Biochemist: How does a small protein grip a strand whose backbone needs hydrogen-bond partners, flanked by both greasy and polar side chains? That is the problem at this site on the acyl-CoA thioester hydrolase of Antricoccus suffuscus.

The target sequence: MVGEAVVEESSVRETYIHPVHLRWSDEDRNGHVNNSKFMTYTEDARIAWLGVMRAQTGAGPGSEGVILASLHCEYKAQVHFAHTKELEVLNTVRRIGSSSVELHQTVQVPGAEVVADLITVLVSFDYDAGRAAPWGDEQRAWLGKYVEGVGDAAAV

The starting minibinder: PSVSITKDPEGNVTLDIRFPASEWPRPNLEIIEAAMYLAFLEARPADPEVIAEARRRVEELQS

Modelled complex:
Amino acid sequence: MVGEAVVEESSVRETYIHPVHLRWSDEDRNGHVNNSKFMTYTEDARIAWLGVMRAQTGAGPGSEGVILASLHCEYKAQVHFAHTKELEVLNTVRRIGSSSVELHQTVQVPGAEVVADLITVLVSFDYDAGRAAPWGDEQRAWLGKYVEGVGDAAAV
Amino acid sequence: PSVSITKDPEGNVTLDIRFPASEWPRPNLEIIEAAMYLAFLEARPADPEVIAEARRRVEELQS
């Protein structure tokens, strides 16, 4: 029985976790996190995540651009600033296309409720050619580490 | 860009934004903040006049 088990590195996908420390300025007059700040938090998480990809795959500066082609957001709950010092944004990948990636972002209180759930489509763009460009092999392999598993039980 | 905001009977709000390829590589991202603000207003009780102003802003950014 041993030996036919493919040494599939792991059935557990990686999840990129971007911590967010809330500042007083993030709160609106009603004690809730300002809704526009969720866009900032999720953008920061995408930028940081892609920065890790660039660093680890060796892509040169300016030869690789990523643009936002679409955004889907499900707004679920408001976060009270007084009850939460920290949020986190979790990045995983739903699908990898030839020149695109469907990124899943979850904004949550660590160990508690999801407050926003996003699906974004990012496109690799070649500014010199003025068009979408295929992912390189190393980039595609890097993105693949984050692909959500079919059998993974989503947190309820 | 296209924007769709829907609200279910329970008050949950879904926002969809798409930037067509004609707007690449630098789509005008102001619509994201405007659309999120409108979605936020529609997810809770808000002054109808404030909602109408927010909707008008989104429509301006779509044209």
């Amino acid at each position: 029985m041993v030996g036919e088990a493919v040494v599939e590195e792991s059935s557990v996908r990686e999840t990129y976790i971007h911590p967010v420390h809330l500042r007083w300025s993030d709160e609106d007059r009603n004690g809730h996190v300002n809704n526009s700040k969720f866009m900032t938090y999720t953008e920061d998480a995408r930028i940081a995540w892609l920065g890790v990809m660039r660093a680890q795959t060796g892509a040169g500066p300016g030869s690789e651009g990523v643009i936002l082609a679409s955004l889907h957001c499900e707004y679920k709950a408001q976060v009270h600033f007084a009850h939460t010092k920290e949020l986190e944004v979790l990045n995983t990948v739903r699908r990898i296309g030839s020149s695109s990636v469907e990124l899943h972002q979850t904004v949550q209180v660590p160990g508690a409720e999801v407050v926003a759930d996003l699906i974004t489509v990012l496109v690799s763009f070649d500014y010199d050619a003025g068009r979408a460009a295929p992912w390189g092999d190393e980039q595609r392999a890097w993105l693949g580490k984050y692909v959500e598993g079919v059998g993974d039980a989503a947190a309820v | 860009p296209s924007v769709s905001i829907t609200k279910d009977p329970e008050g949950n709000v879904t926002l969809d934004i798409r930037f067509p390829a004609s707007e690449w590589p630098r789509p005008n991202l102001e619509i994201i903040e405007a659309a999120m603000y409108l979605a936020f207003l529609e997810a809770r009780p808000a002054d109808p006049e404030v909602i109408a102003e927010a909707r008008r802003r989104v429509e301006e950014l779509q044209s």

Structural biologist: Every structure and outcome here is a computed prediction, not an assay measurement. Initially, binder Val13, Leu15, Ile17 and Phe19 pair backbones with target Tyr75, Cys73, Leu71 and Ala69. A binder loop covers a hydrophobic patch, and the first helix lies against target Asn35 and Met39.

Biochemist: What happens with L29R, A39G, F40L and R44F in the binder?

Structural biologist: Together they are expected to help, and this mutant becomes the parent. On the helix, Arg29 forms a salt bridge with target Glu43, which leucine only brushed, and lies along Met39. Gly39 grazes target Tyr75, while Leu40 keeps target Asn35 and adds Tyr75. In the following loop, Phe44 rests on target Ala77 and Gln78, where arginine made glancing contact. Charge pairing and burial plausibly contribute, but their shares are unknown.

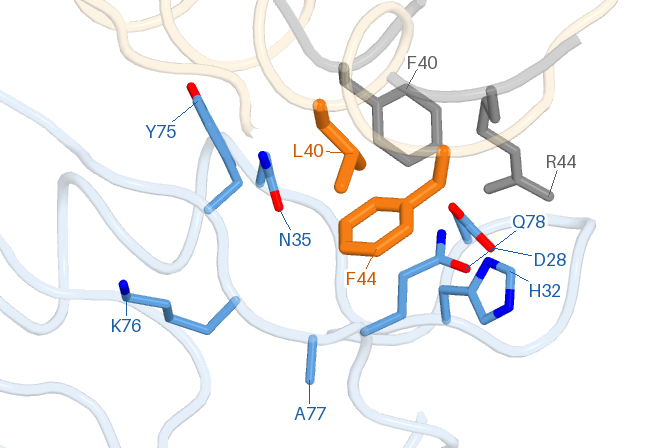
F40L and R44F near target Asn35, Tyr75, Ala77 and Gln78, with old side chains gray, new ones orange and target residues blue. These views use one predicted model apiece and draw its polar contacts as dashes; the text follows the consensus of the predictions, so the two can differ.

Biochemist: What about T14H, L15P, F19D and F44M?

Structural biologist: That set is expected to hurt badly, leaving no reliable placement. Proline lacks the amide hydrogen used in strand pairing, here with target Cys73, and aspartate puts charge where Phe19 covered target Leu68 and Ala69. Either could be responsible, though the mutations aren't separated.

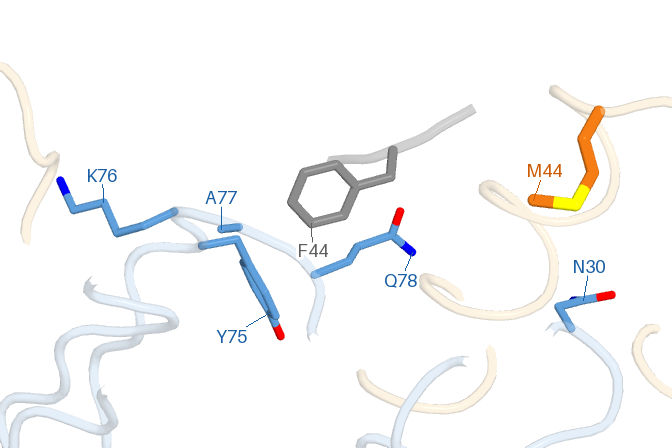
F44M, laid onto the parent's pose, near target Ala77 and Gln78.

Biochemist: And T14Y alone?

Structural biologist: Little change is expected, so the parent stays. Like threonine, tyrosine at this strand position touches target His72 and Glu74; the ring finds no new partner.

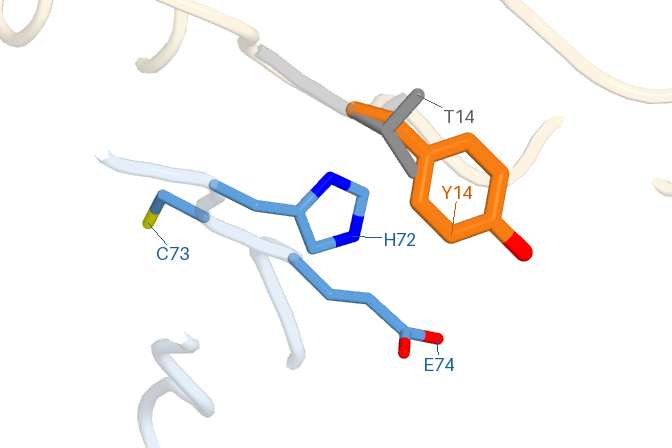
T14Y beside target His72, Cys73 and Glu74.

Biochemist: How does L40W fare?

Structural biologist: It is expected to make no real difference, and Leu40 remains. Tryptophan keeps target Asn35 and Tyr75 and reaches Phe38, Ala77, Gln78 and Val115. Touching more surface doesn't necessarily improve a design.

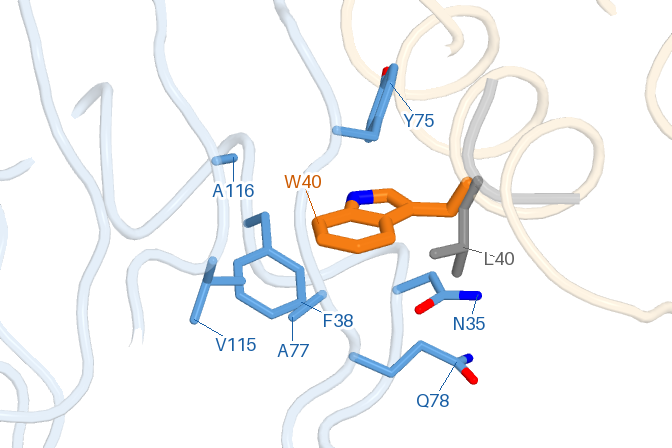
L40W among target Asn35, Phe38, Tyr75, Ala77, Gln78 and Val115.

Biochemist: And a polar side chain there, L40Q?

Structural biologist: Neither help nor harm is expected, and the parent is unchanged. Glutamine keeps leucine's partners and adds a hydrogen bond to the backbone of target Asn35. This spot apparently accepts polar and greasy side chains alike.

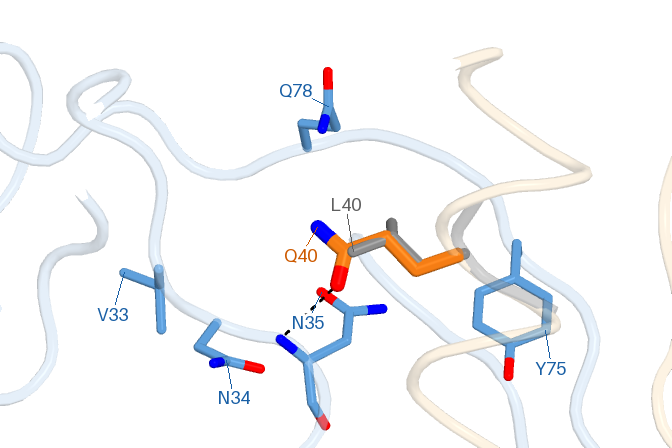
L40Q near target Asn35 and Tyr75.

Biochemist: Suppose we take V13F, L15K, P25F and R29M.

Structural biologist: They are expected to hurt severely, and the complex can't be modelled with confidence. Val13 and Leu15 sat in the paired strand, Pro25 against target Phe125 and Tyr127, and Arg29 opposite target Glu43. Methionine can't keep that salt bridge, and lysine may bury a charge, but the cause is unresolved.

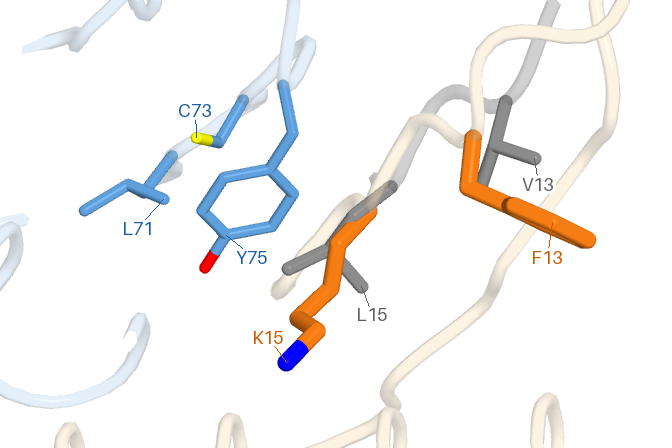
L15K and V13F beside target Leu71, Cys73 and Tyr75.

Biochemist: What of L15M, I17L, E33L and L40M?

Structural biologist: This group is expected to hurt greatly, with no dependable docking. The mutations alter the strand facing target Cys73 and Leu71, and the helix where Glu33 met target Ser36 and Met39. Position 40 has been tolerant, so I suspect the others, without proof.

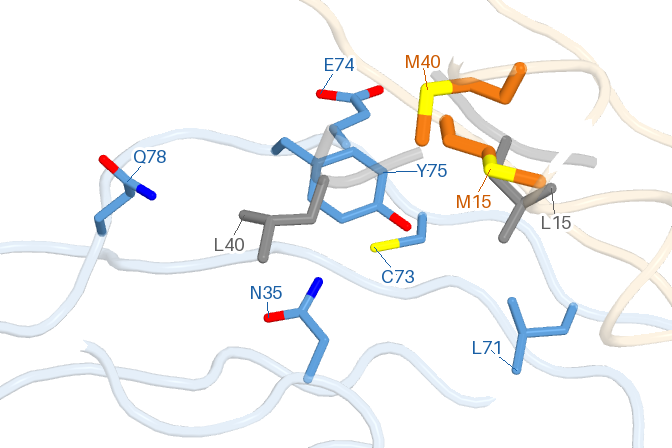
L40M and L15M, laid onto the parent's pose, near target Asn35, Leu71, Cys73 and Tyr75.

Biochemist: What does R18H do?

Structural biologist: It is expected to help, and joins the parent. Histidine on the strand only skims target Ala69 and Ser70, as arginine did. Elsewhere, binder Arg29 settles against target Glu43 and binder Thr14 leaves target Glu74. The contacts don't really explain the gain.

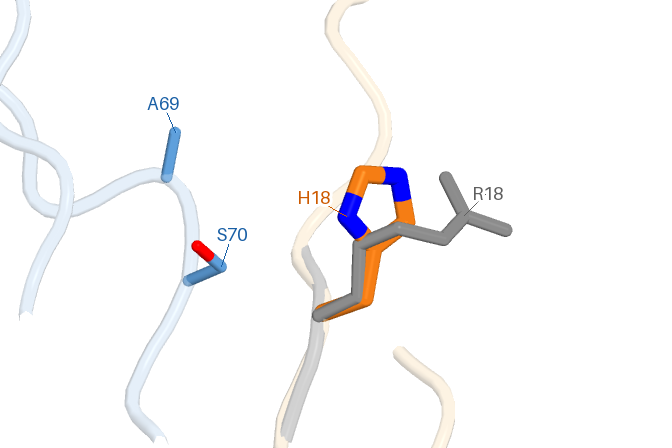
R18H beside target Ala69 and Ser70.

Biochemist: And its neighbor, I17M?

Structural biologist: That is expected to hurt a great deal, so Ile17 stays. Methionine retains both backbone pairing and side-chain contact with target Leu71. However, binder Arg29 loses its packing against target Met39 and Glu43, and binder Ile32 leaves target Leu68. Perhaps the longer, unbranched chain unsettles the helix.

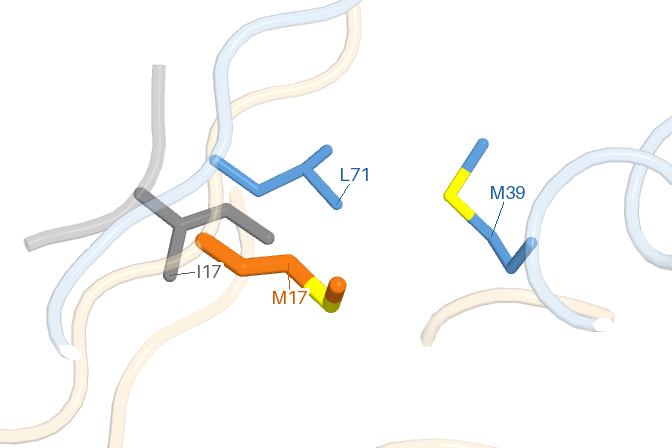
I17M near target Met39 and Leu71.

Biochemist: How about V13I?

Structural biologist: It is expected to hurt, and isn't kept. The strand still hydrogen-bonds to target Tyr75, but valine's side-chain contact with it disappears. Binder Asp8 also approaches target Glu74, bringing like charges together. The extra carbon may shift this end of the strand.

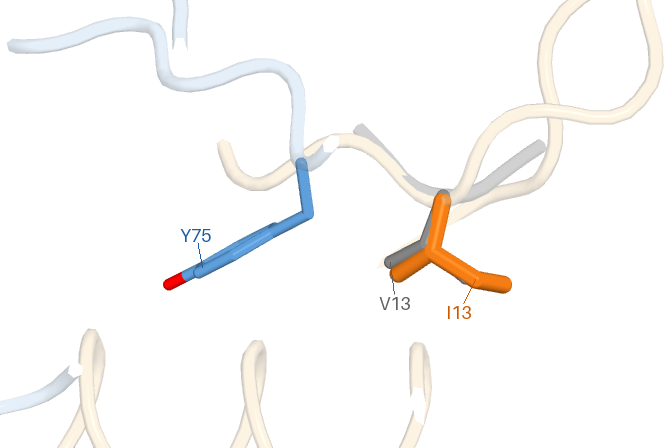
V13I beside target Tyr75.

Biochemist: And L15F, along the same strand?

Structural biologist: Phenylalanine is expected to hurt heavily, so leucine remains. The backbone bond to target Cys73 survives, and the ring adds contact with Leu71, Cys73 and Tyr75. Yet binder Ile17 loses its packing against target Leu71, as does binder Arg29 against Glu43. I infer that the ring crowds its neighbors.

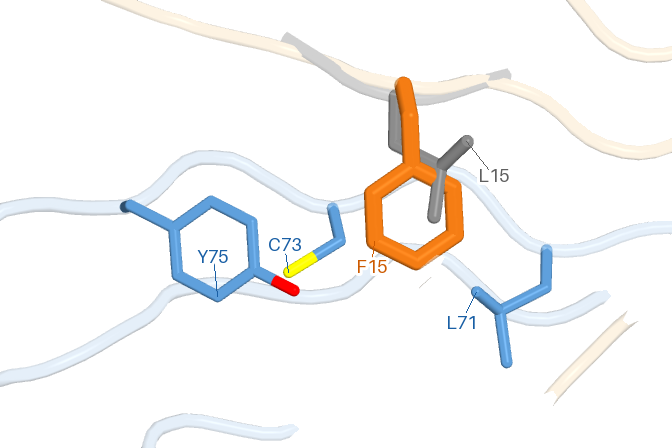
L15F among target Leu71, Cys73 and Tyr75.

Biochemist: What comes of D16N, E33Y, Y37W and A43G?

Structural biologist: Collectively they are expected to hurt badly, and the parent stands. On the strand, Asn16 still hydrogen-bonds to target His72 but no longer nestles against it. On the helix, Tyr33 keeps target Met39 but loses glutamate's hydrogen bond to Ser36, Trp37 meets target Asn35 as tyrosine did, and Gly43 gives up alanine's contact with target Tyr75. Small losses may accumulate.

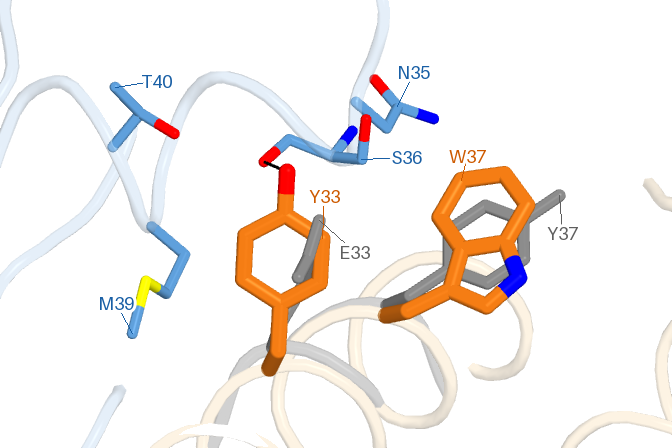
E33Y and Y37W near target Asn35, Ser36 and Met39.

Biochemist: Consider R26N, R29H, M36F and Y37R.

Structural biologist: The combination is expected to hurt and isn't adopted. Loop position 26 has no lasting target contact either way, and Arg37 still meets target Asn35. Phe36 keeps target Met39 and spreads onto Leu71, Cys73, Tyr75 and Leu118. His29, though, trades the salt bridge to target Glu43 for a hydrogen bond, which might outweigh the added burial.

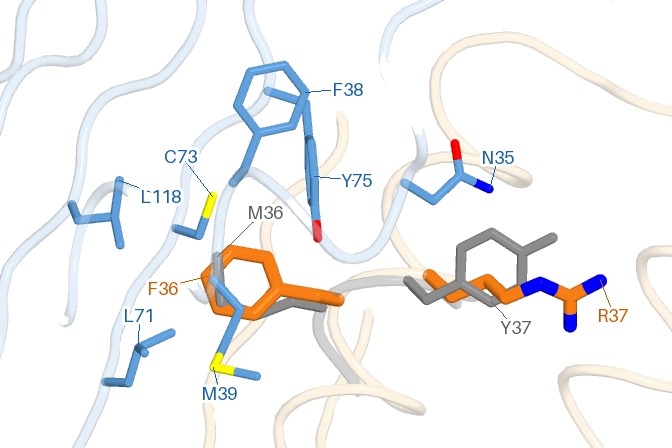
M36F and Y37R near target Asn35, Met39, Leu71, Cys73, Tyr75 and Leu118.

Biochemist: And H18V, F19L, R29L and F44Y?

Structural biologist: These are expected to hurt greatly, so none carries forward. Val18 is as peripheral as histidine. Leu19 keeps its backbone bond but no longer covers target Leu68 and Ala69, Leu29 abandons target Met39 and Glu43, and Tyr44 swaps target Ala77 for Asn35. The losses at 19 and 29 seem the likeliest causes.

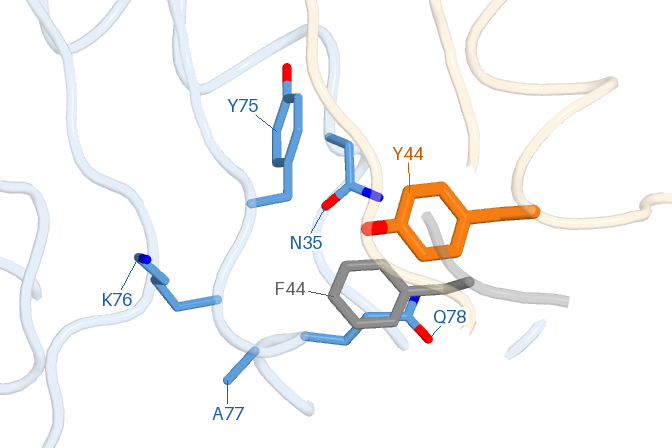
F44Y near target Asn35, Ala77 and Gln78.

Biochemist: What about restoring the starting residue with L40F?

Structural biologist: No appreciable change is expected, and Leu40 stays. Phenylalanine keeps target Asn35 and Tyr75 and adds Gln78. This suggests that F40L contributed little to the earlier gain.

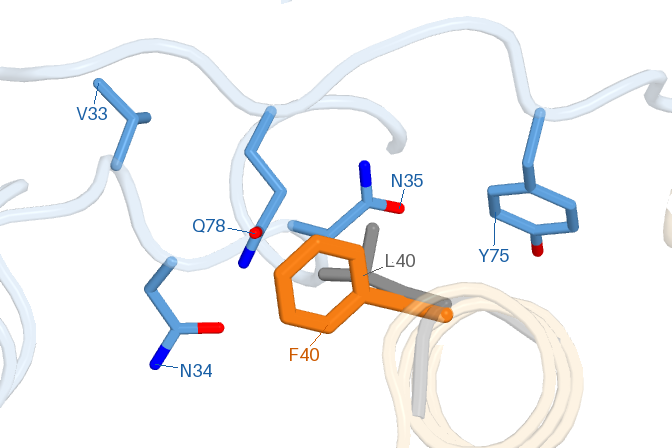
L40F near target Asn35, Tyr75 and Gln78.

Biochemist: And W24Y, in the loop?

Structural biologist: The smaller ring is expected to hurt, so tryptophan stays. Tyrosine retains target Ile67, Ala69 and Phe125 but misses Val123, and binder Arg29, Ile32 and Glu33 each lose some packing. The indole probably fills this hydrophobic patch better.

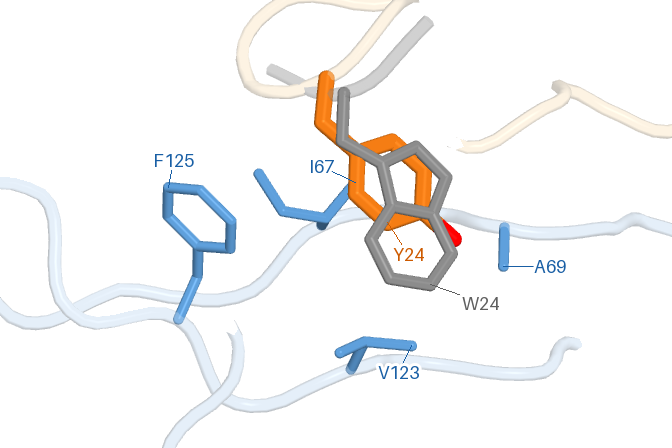
W24Y among target Ile67, Ala69, Val123 and Phe125.

Biochemist: Which design comes out best overall?

Structural biologist: The one carrying R18H, L29R, A39G, F40L and R44F. It is predicted to be far better than the start, with a confidently modelled interface.

Its sequence: PSVSITKDPEGNVTLDIHFPASEWPRPNREIIEAAMYLGLLEAFPADPEVIAEARRRVEELQS

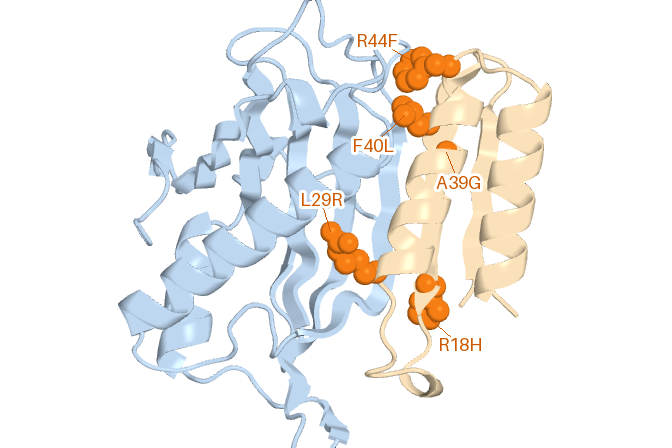
The final complex, with the target pale blue, the binder pale orange and side chains that differ from the start as orange spheres.

Biochemist: So what does this target want from a binder?

Structural biologist: The predictions favor a strand paired along target Ala69 to Tyr75, carrying closely fitted hydrophobic side chains: binder Val13, Leu15, Ile17 and probably Phe19. They also favor a large aromatic, binder Trp24, over target Ile67, Val123 and Phe125, and histidine over arginine at binder position 18, for unclear reasons.

With support only from combined mutations, they favor binder Arg29 opposite target Glu43, Asp16 and Glu33 hydrogen-bonding to target His72 and Ser36, and Phe44 against target Ala77 and Gln78. Binder positions 14 and 40 appear forgiving. The models argue against shrinking Trp24, enlarging or reshaping side chains at 13, 15 and 17, and, less certainly, putting proline or charge on that face of the strand.